Side-chain preferences of a minibinder for the RWD domain of ifkC

The starting design was a helical minibinder of 64 residues, modelled against the RWD domain of the probable serine/threonine-protein kinase ifkC from Dictyostelium discoideum. All structures and effects on binding were computed rather than measured.

Target sequence: MELEALQAIFNDEFITMDPIIINRNMDTIIEGIKPIRESARFRITIKPYVGDDEKCFVSIYLVVGFPEKYPVVLPSIQVLVNKGLPQKKAIELEEKLIRESQGKIGNIMIFDLCEIAKDFLNEN

Starting design: SLAERFARRFAASSEPEMARLGRAVLRRLRAIAGEGRGARRRVQRRLAKEMYYALSREQRRRNQ

Modelled complex:
């Protein structure tokens, strides 16, 4: 139900992506990569809160991957710059979101992370 | 609309408060059906947020 909520909230700013699936095989064993099976993957456009007529000069993409047992297992979280935010700040935001997610294990969290990201953009 | 579909899932919930919220949201969505697209989207987003937080609260309650 979280995905349906996010789609209703973000509408056209919510983009479905193909889940990442990495099965156990020779390549993953040799590289030490653990199997991954995502149940969902999506992208959300995040903008700062602005007044009604203000143009937005900053935005990022939040790329989220749900592992099979999400929210008991942490989601994959990436921040990509769309416009206006320096890459150094995008890395800071990504690290902040990963830290915040750890305190929310067991509960749906993606909208809360989106709000944290929006607040970050308003301040930077 | 995505908000309407989500509200129907809420209205079908076995949890009385979630079901009540889902029905209330459906009534509100009907009441604004004649409004312009921008006004409808603002209300749809607000109602979807209300349902998101209700889902989050219920999940936390069950995890206690």
């Amino acid at each position: 139900m979280e995905l349906e909520a996010l789609q209703a909230i973000f509408n056209d700013e919510f983009i479905t992506m193909d889940p990442i699936i990495i099965n156990r095989n020779m390549d993953t064993i040799i590289e030490g990569i653990k199997p991954i099976r995502e149940s969902a993957r999506f992208r959300i456009t995040i903008k700062p809160y602005v007044g009604d007529d203000e143009k937005c000069f900053v935005s990022i993409y939040l790329v989220v991957g749900f592992p099979e047992k999400y929210p008991v297992v942490l989601p994959s979280i990436q921040v990509l710059v769309n416009k206006g935010l320096p890459q150094k700040k995008a890395i800071e935001l990504e690290e902040k979101l990963i830290r915040e997610s750890q305190g929310k294990i067991g509960n749906i969290m993606i909208f809360d992370l989106c709000e944290i990201a929006k607040d970050f953009l308003n301040e930077n | 609309s995505l908000a309407e579909r989500f509200a129907r899932r809420f209205a079908a919930s076995s949890e009385p408060e979630m079901a009540r919220l889902g029905r209330a949201v459906l009534r509100r969505l009907r009441a604004i059906a004649g409004e312009g697209r921008g006004a409808r989207r603002r209300v749809q987003r607000r109602l979807a947020k209300e349902m998101y937080y209700a889902l989050s609260r219920e999940q936390r309650r069950r995890n206690q």

Helix 1 of the binder lay along the target's N-terminal residues, from M1 to A8. Helix 3 ran from target N11, across a hydrophobic patch formed by I9, I108 and F111, to the loop at G106 and N107. Midway along it, binder Y52 reached among these hydrophobic residues and hydrogen-bonded to target E2 and the nearby backbone. Each step was made from, and compared with, the best design so far, termed the parent.

1. The binder was changed by K49I, and what followed was a predicted enhancement of binding. On helix 3, lysine and isoleucine both rested against target I9 and F111. A fully nonpolar side chain may have suited that patch in this background, although the contact partners were the same. The change was carried forward.

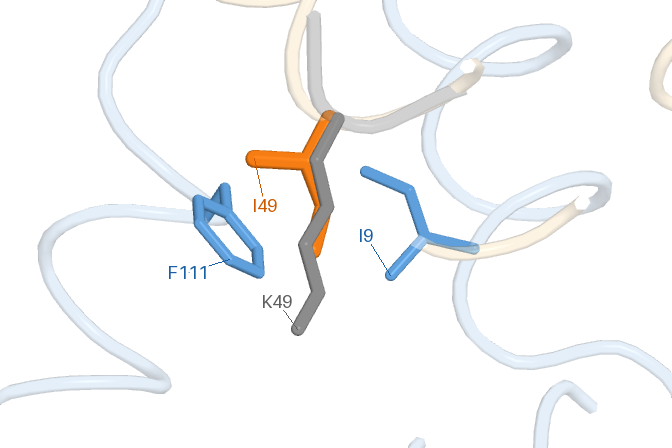
K49I beside target I9 and F111, with the old side chain in gray, the new one in orange and target residues in blue. Dashes in these pictures mark polar contacts in a single prediction; the discussion ignores those that don't recur across predictions.

2. The changes were L2Q, Y52F and S56Y, and the binder's modelled hold became far looser. Phenylalanine kept most of the hydrophobic contacts of Y52 but, lacking the hydroxyl, lost the hydrogen bonds to target E2 and the backbone of M109, I110 and F111. That loss was the likeliest cause, though binder Q2 also left target A8, and Y56 set a bulky ring against target I108. The parent was retained.

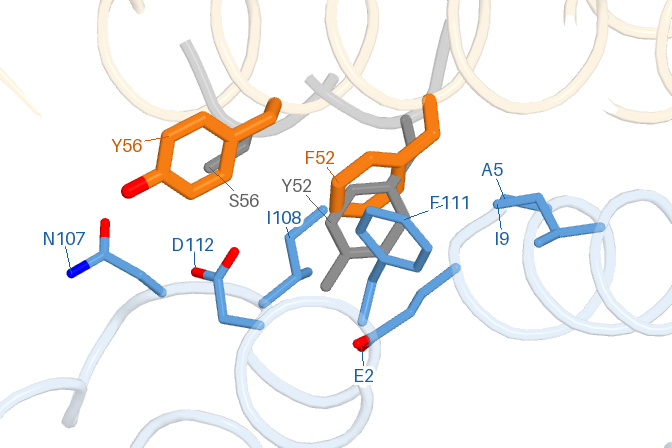
Y52F and S56Y among target E2, A5, I9, I108 and F111.

3. For R41N with Q59T, the prediction was weaker binding than the parent's. Asparagine lost the faint contact of R41 with target N11, while threonine stayed against target N107 without the hydrogen bond from Q59 to the I108 backbone. Both helix 3 replacements may have been too short, and neither was kept.

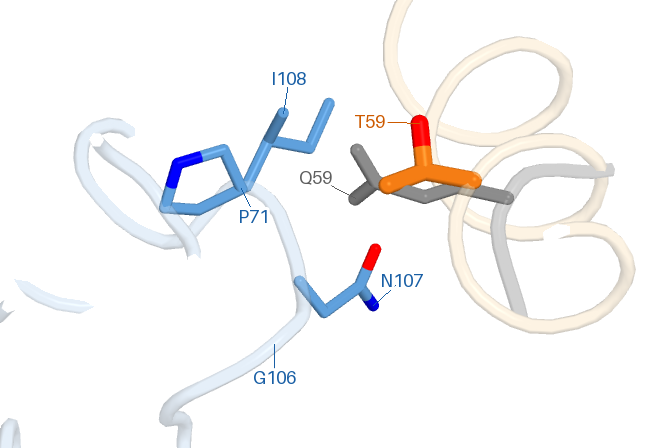
Q59T near target P71, G106, N107 and I108.

4. A3M, A48V and L55F were introduced, and computed affinity worsened greatly. The variant could not be placed reliably on the target and was dropped. In the parent, A3 had grazed target A8, A48 had sat against target A8 and I9, and L55 had met target M1 and I108. Added bulk may have prevented the helices from seating.

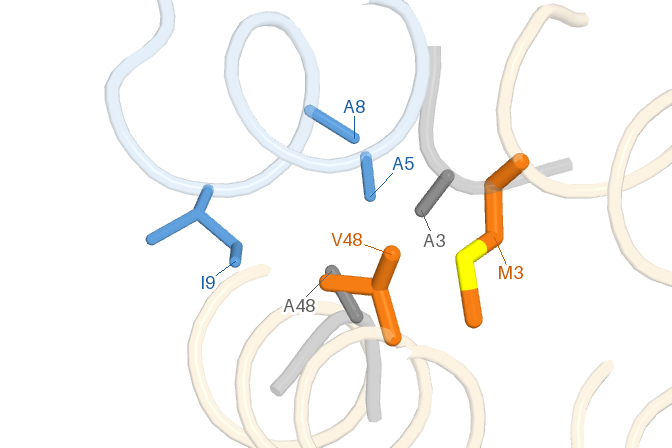
A48V and A3M with target A5, A8 and I9.

5. In the presence of A3I, R9Y and N63L, predicted binding was greatly diminished. On helix 1, tyrosine stayed against target M1 but could not replace the salt bridge from R9 to target E4. Leucine gave up the hydrogen bond from N63 to the target G106 backbone, while position 3 remained marginal. Binder L2, F6 and F10 also lost contacts, suggesting that helix 1 had loosened. The parent stood.

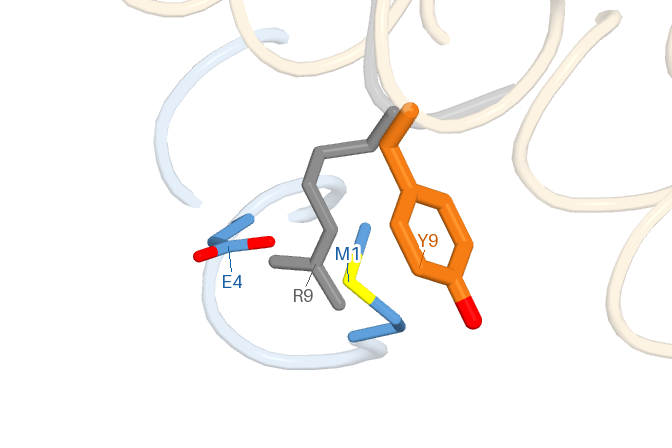
R9Y beside target M1 and E4.

6. N63Q in the binder was expected to leave affinity about the same. Near the end of helix 3, the longer amide preserved the hydrogen bond to the target G106 backbone. A new salt bridge between binder R41 and target D12 brought no evident benefit, and the change was not adopted.

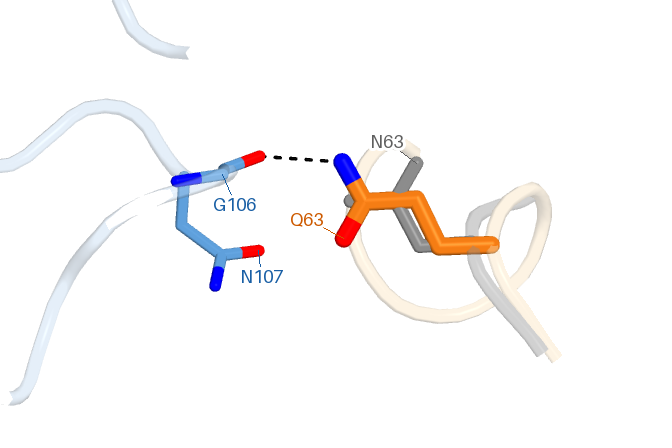
N63Q beside target G106 and N107.

7. The binder was changed by A3T and V25S, with a slight enhancement of binding predicted. Threonine only brushed target A8, as alanine had, and position 25 on helix 2 made no lasting target contact in either form. The contacts did not explain the gain, but both changes were carried forward.

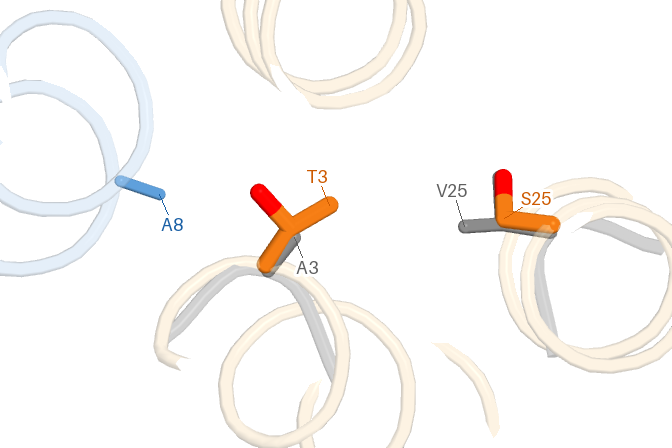
A3T and V25S, shown with target A8.

8. With the changes T3V, R9Y and Y52W, the modelled hold on the target was much looser. Tryptophan still hydrogen-bonded to target E2 but lost the bonds from Y52 to the backbone of target M109, I110 and F111. R9Y again removed the salt bridge to target E4. These polar losses probably outweighed any benefit from the closer contact of V3 with target A8, and the variant was set aside.

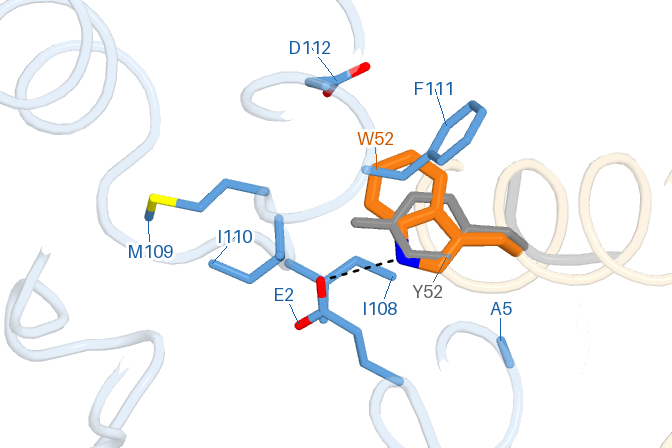
Y52W among target E2, A5 and I108 to D112.

9. For R41Q alone, binding was predicted to weaken relative to the parent. Arginine had lain against target N11, whereas glutamine found no stable partner on the target. This end of helix 3 therefore seemed to need the reach of arginine, or perhaps its charge, and R41 was kept.

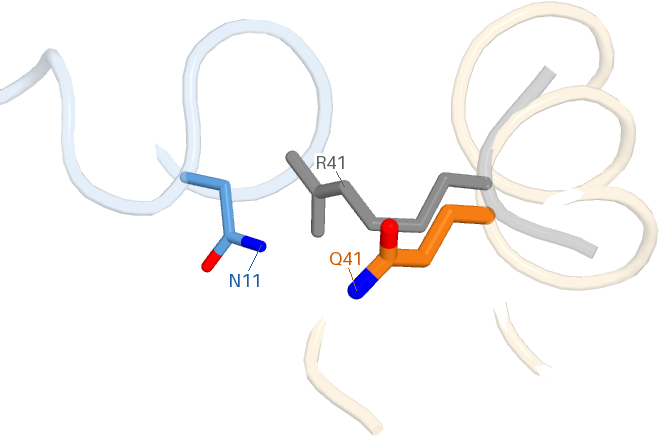
R41Q near target N11.

10. F6L, I49K and Y53H were made together, and computed affinity improved. On helix 1, leucine kept target E4 and A5 but released M1. The restored K49 still met target I9 and F111, and H53 still met F111. Elsewhere, binder R45 regained target I9 and no longer lay near the like charge of target K118, while binder Y52 gained target L6 and lost its bond to the M109 backbone. A subtle reseating may have helped, but no single change could be credited. The variant became the parent, undoing K49I.

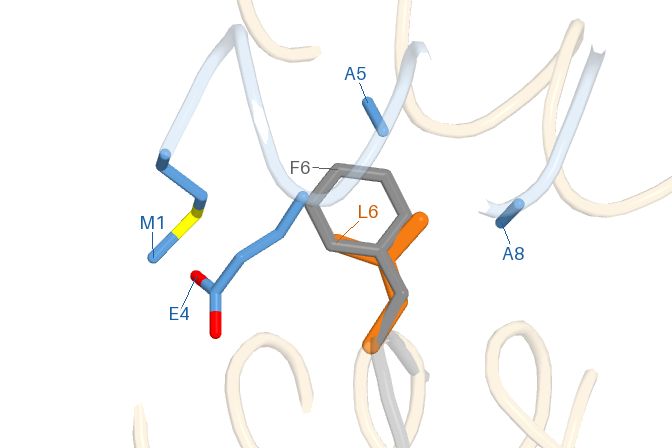
F6L beside target M1, E4, A5 and A8.

11. In the presence of K49Q, S56V and Q59L, modelled binding appeared diminished. Positions 49 and 56 kept their partners. Leucine leaned on target I108 but lost the hydrogen bond from Q59 to that residue's backbone, and binder N63 lost its bond to target N107. The loop apparently favored polar partners, and the parent was retained.

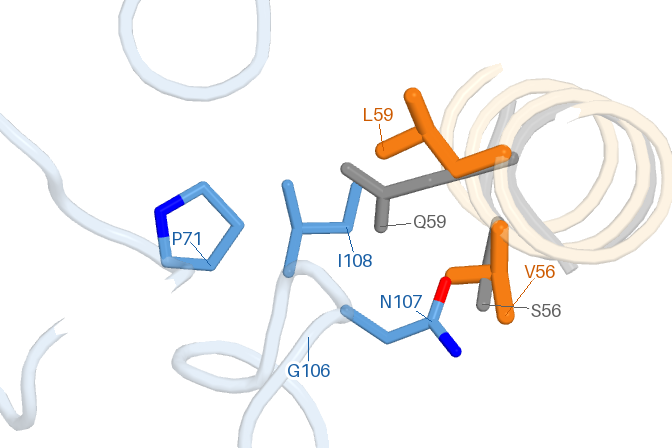
Q59L and S56V near target P71, G106, N107 and I108.

12. A48I, K49G and S56I were expected to lower affinity sharply. No dependable model of the complex emerged, so the new contacts were unknown. Isoleucine may have crowded target A8 and I9 where A48 had fitted, while glycine removed the side chain that had met target I9 and F111 and could have destabilized helix 3. None was kept.

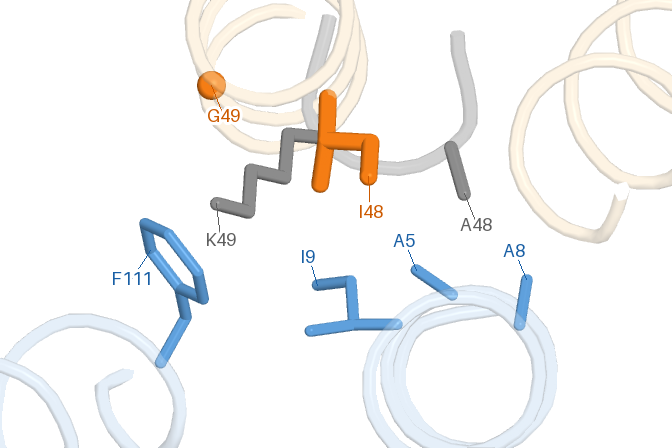
A48I and K49G with target A5, A8, I9 and F111.

13. The binder was changed by R5Y, A48L and K49L, and a large impairment of binding was predicted. Both leucines retained their predecessors' partners, and position 5 stayed at the fringe of target E4. However, binder R41 lost its contact with target N11, and binder L6 lost target E4. As in steps 4 and 12, bulk at position 48 was a plausible but unisolated cause. The parent stood.

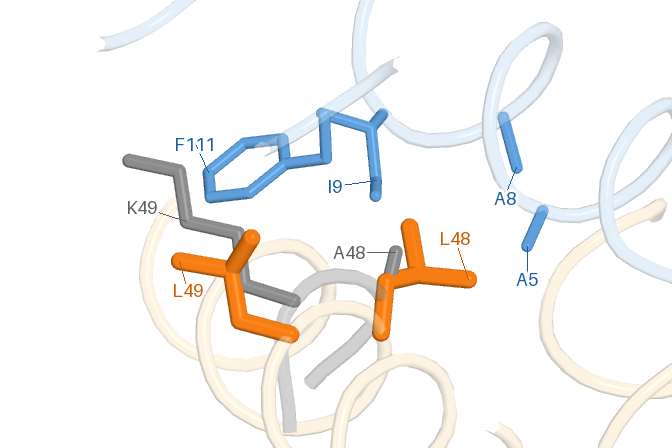
A48L and K49L beside target A5, A8, I9 and F111.

14. The change was R60Y, and the predicted hold was neither appreciably tighter nor looser. Late in helix 3, arginine had only skimmed target N107 and D112, and tyrosine skimmed N107, consistent with a peripheral site. A new salt bridge from binder R42 to target D52 may have offset contacts lost at target M1 and I108. The change was not adopted.

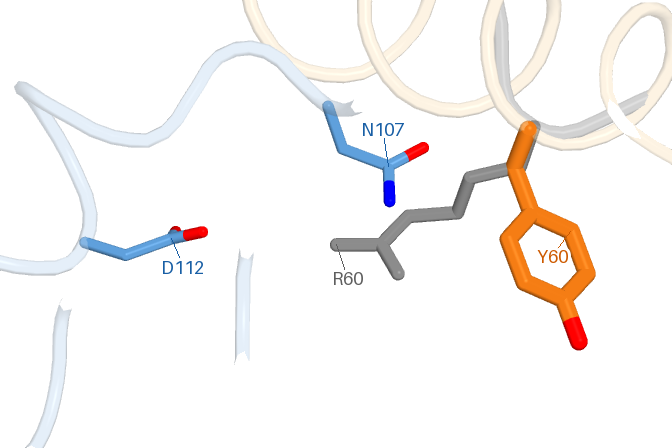
R60Y near target N107 and D112.

15. For R9K, R41V and L55V, the computed result was weaker binding than the parent's. Lysine preserved the salt bridge to target E4, and V55 still reached target M1 and I108. Suspicion thus fell mainly on R41V, which removed the contact with target N11 and the hydrogen bonds that arginine made in this parent to the backbone of target A8 and I9. The variant was dropped.

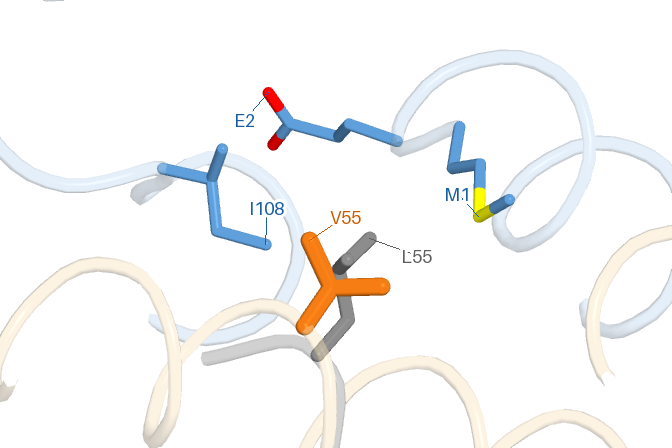
L55V beside target M1, E2 and I108.

16. F10D and Q59S were introduced, and predicted affinity worsened. Aspartate abandoned the hydrophobic contact of F10 with target M1. Serine only grazed the target loop and seemed too short to hydrogen-bond to the I108 backbone as Q59 had. Either loss could have mattered, and neither change was kept.

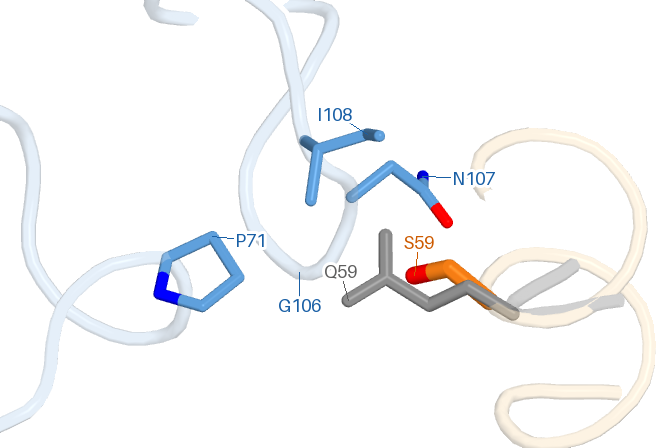
Q59S near target P71, G106, N107 and I108.

17. In the presence of F10W, R41H and L55M, modelled binding appeared reduced. Tryptophan made only glancing contact with target M1, and histidine lost the interactions of R41 with target A8, I9 and N11. M55 added a contact with target E2 and binder R5 gained a salt bridge to target E4, apparently without compensating. The parent was retained.

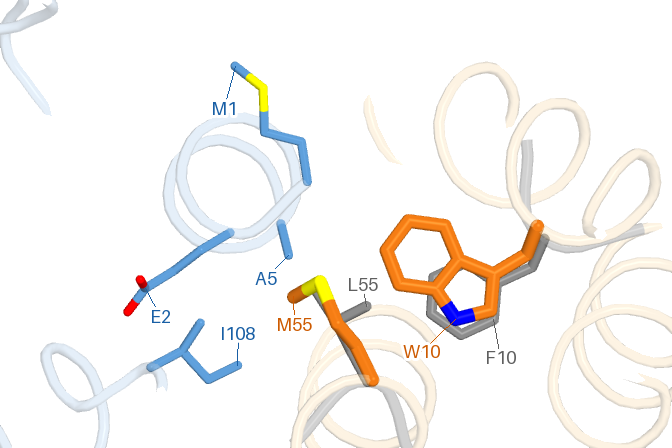
L55M and F10W among target M1, E2, A5 and I108.

The best design overall came from step 10. It differed from the start by A3T, F6L, V25S and Y53H, had a confidently modelled interface, and was predicted to bind far better.

Final design: SLTERLARRFAASSEPEMARLGRASLRRLRAIAGEGRGARRRVQRRLAKEMYHALSREQRRRNQ

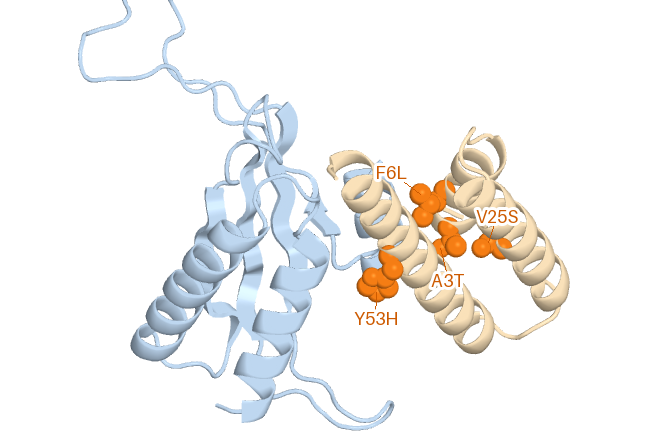
The whole final complex, with the target in pale blue, the binder in pale orange and side chains that differ from the start as orange spheres.

The predictions favored a binder that covered the target's hydrophobic patch while hydrogen-bonding to the backbone around it. At the center, binder position 52 called for tyrosine, with its ring against target I9, I108 and F111 and its hydroxyl serving E2 and the backbone. On either side, helix 3 favored long polar residues: arginine at 41 for target N11 and the adjacent backbone, and glutamine at 59 for the target I108 backbone. Binder position 48 did best as a small alanine, whereas 49 accepted lysine or isoleucine, 60 arginine or tyrosine, and 63 either amide. On helix 1, the favored arrangement set a positive charge at 9 opposite target E4, with hydrophobic residues at 2, 6 and 10 along the target's N-terminal segment.

The predictions argued against phenylalanine or tryptophan at binder position 52, added bulk at 48, shorter side chains at 41, short or nonpolar ones at 59, and loss of the charge at 9. Of these, only the penalty at 41 was isolated by a single change; the others were inferred from patterns recurring among combined changes.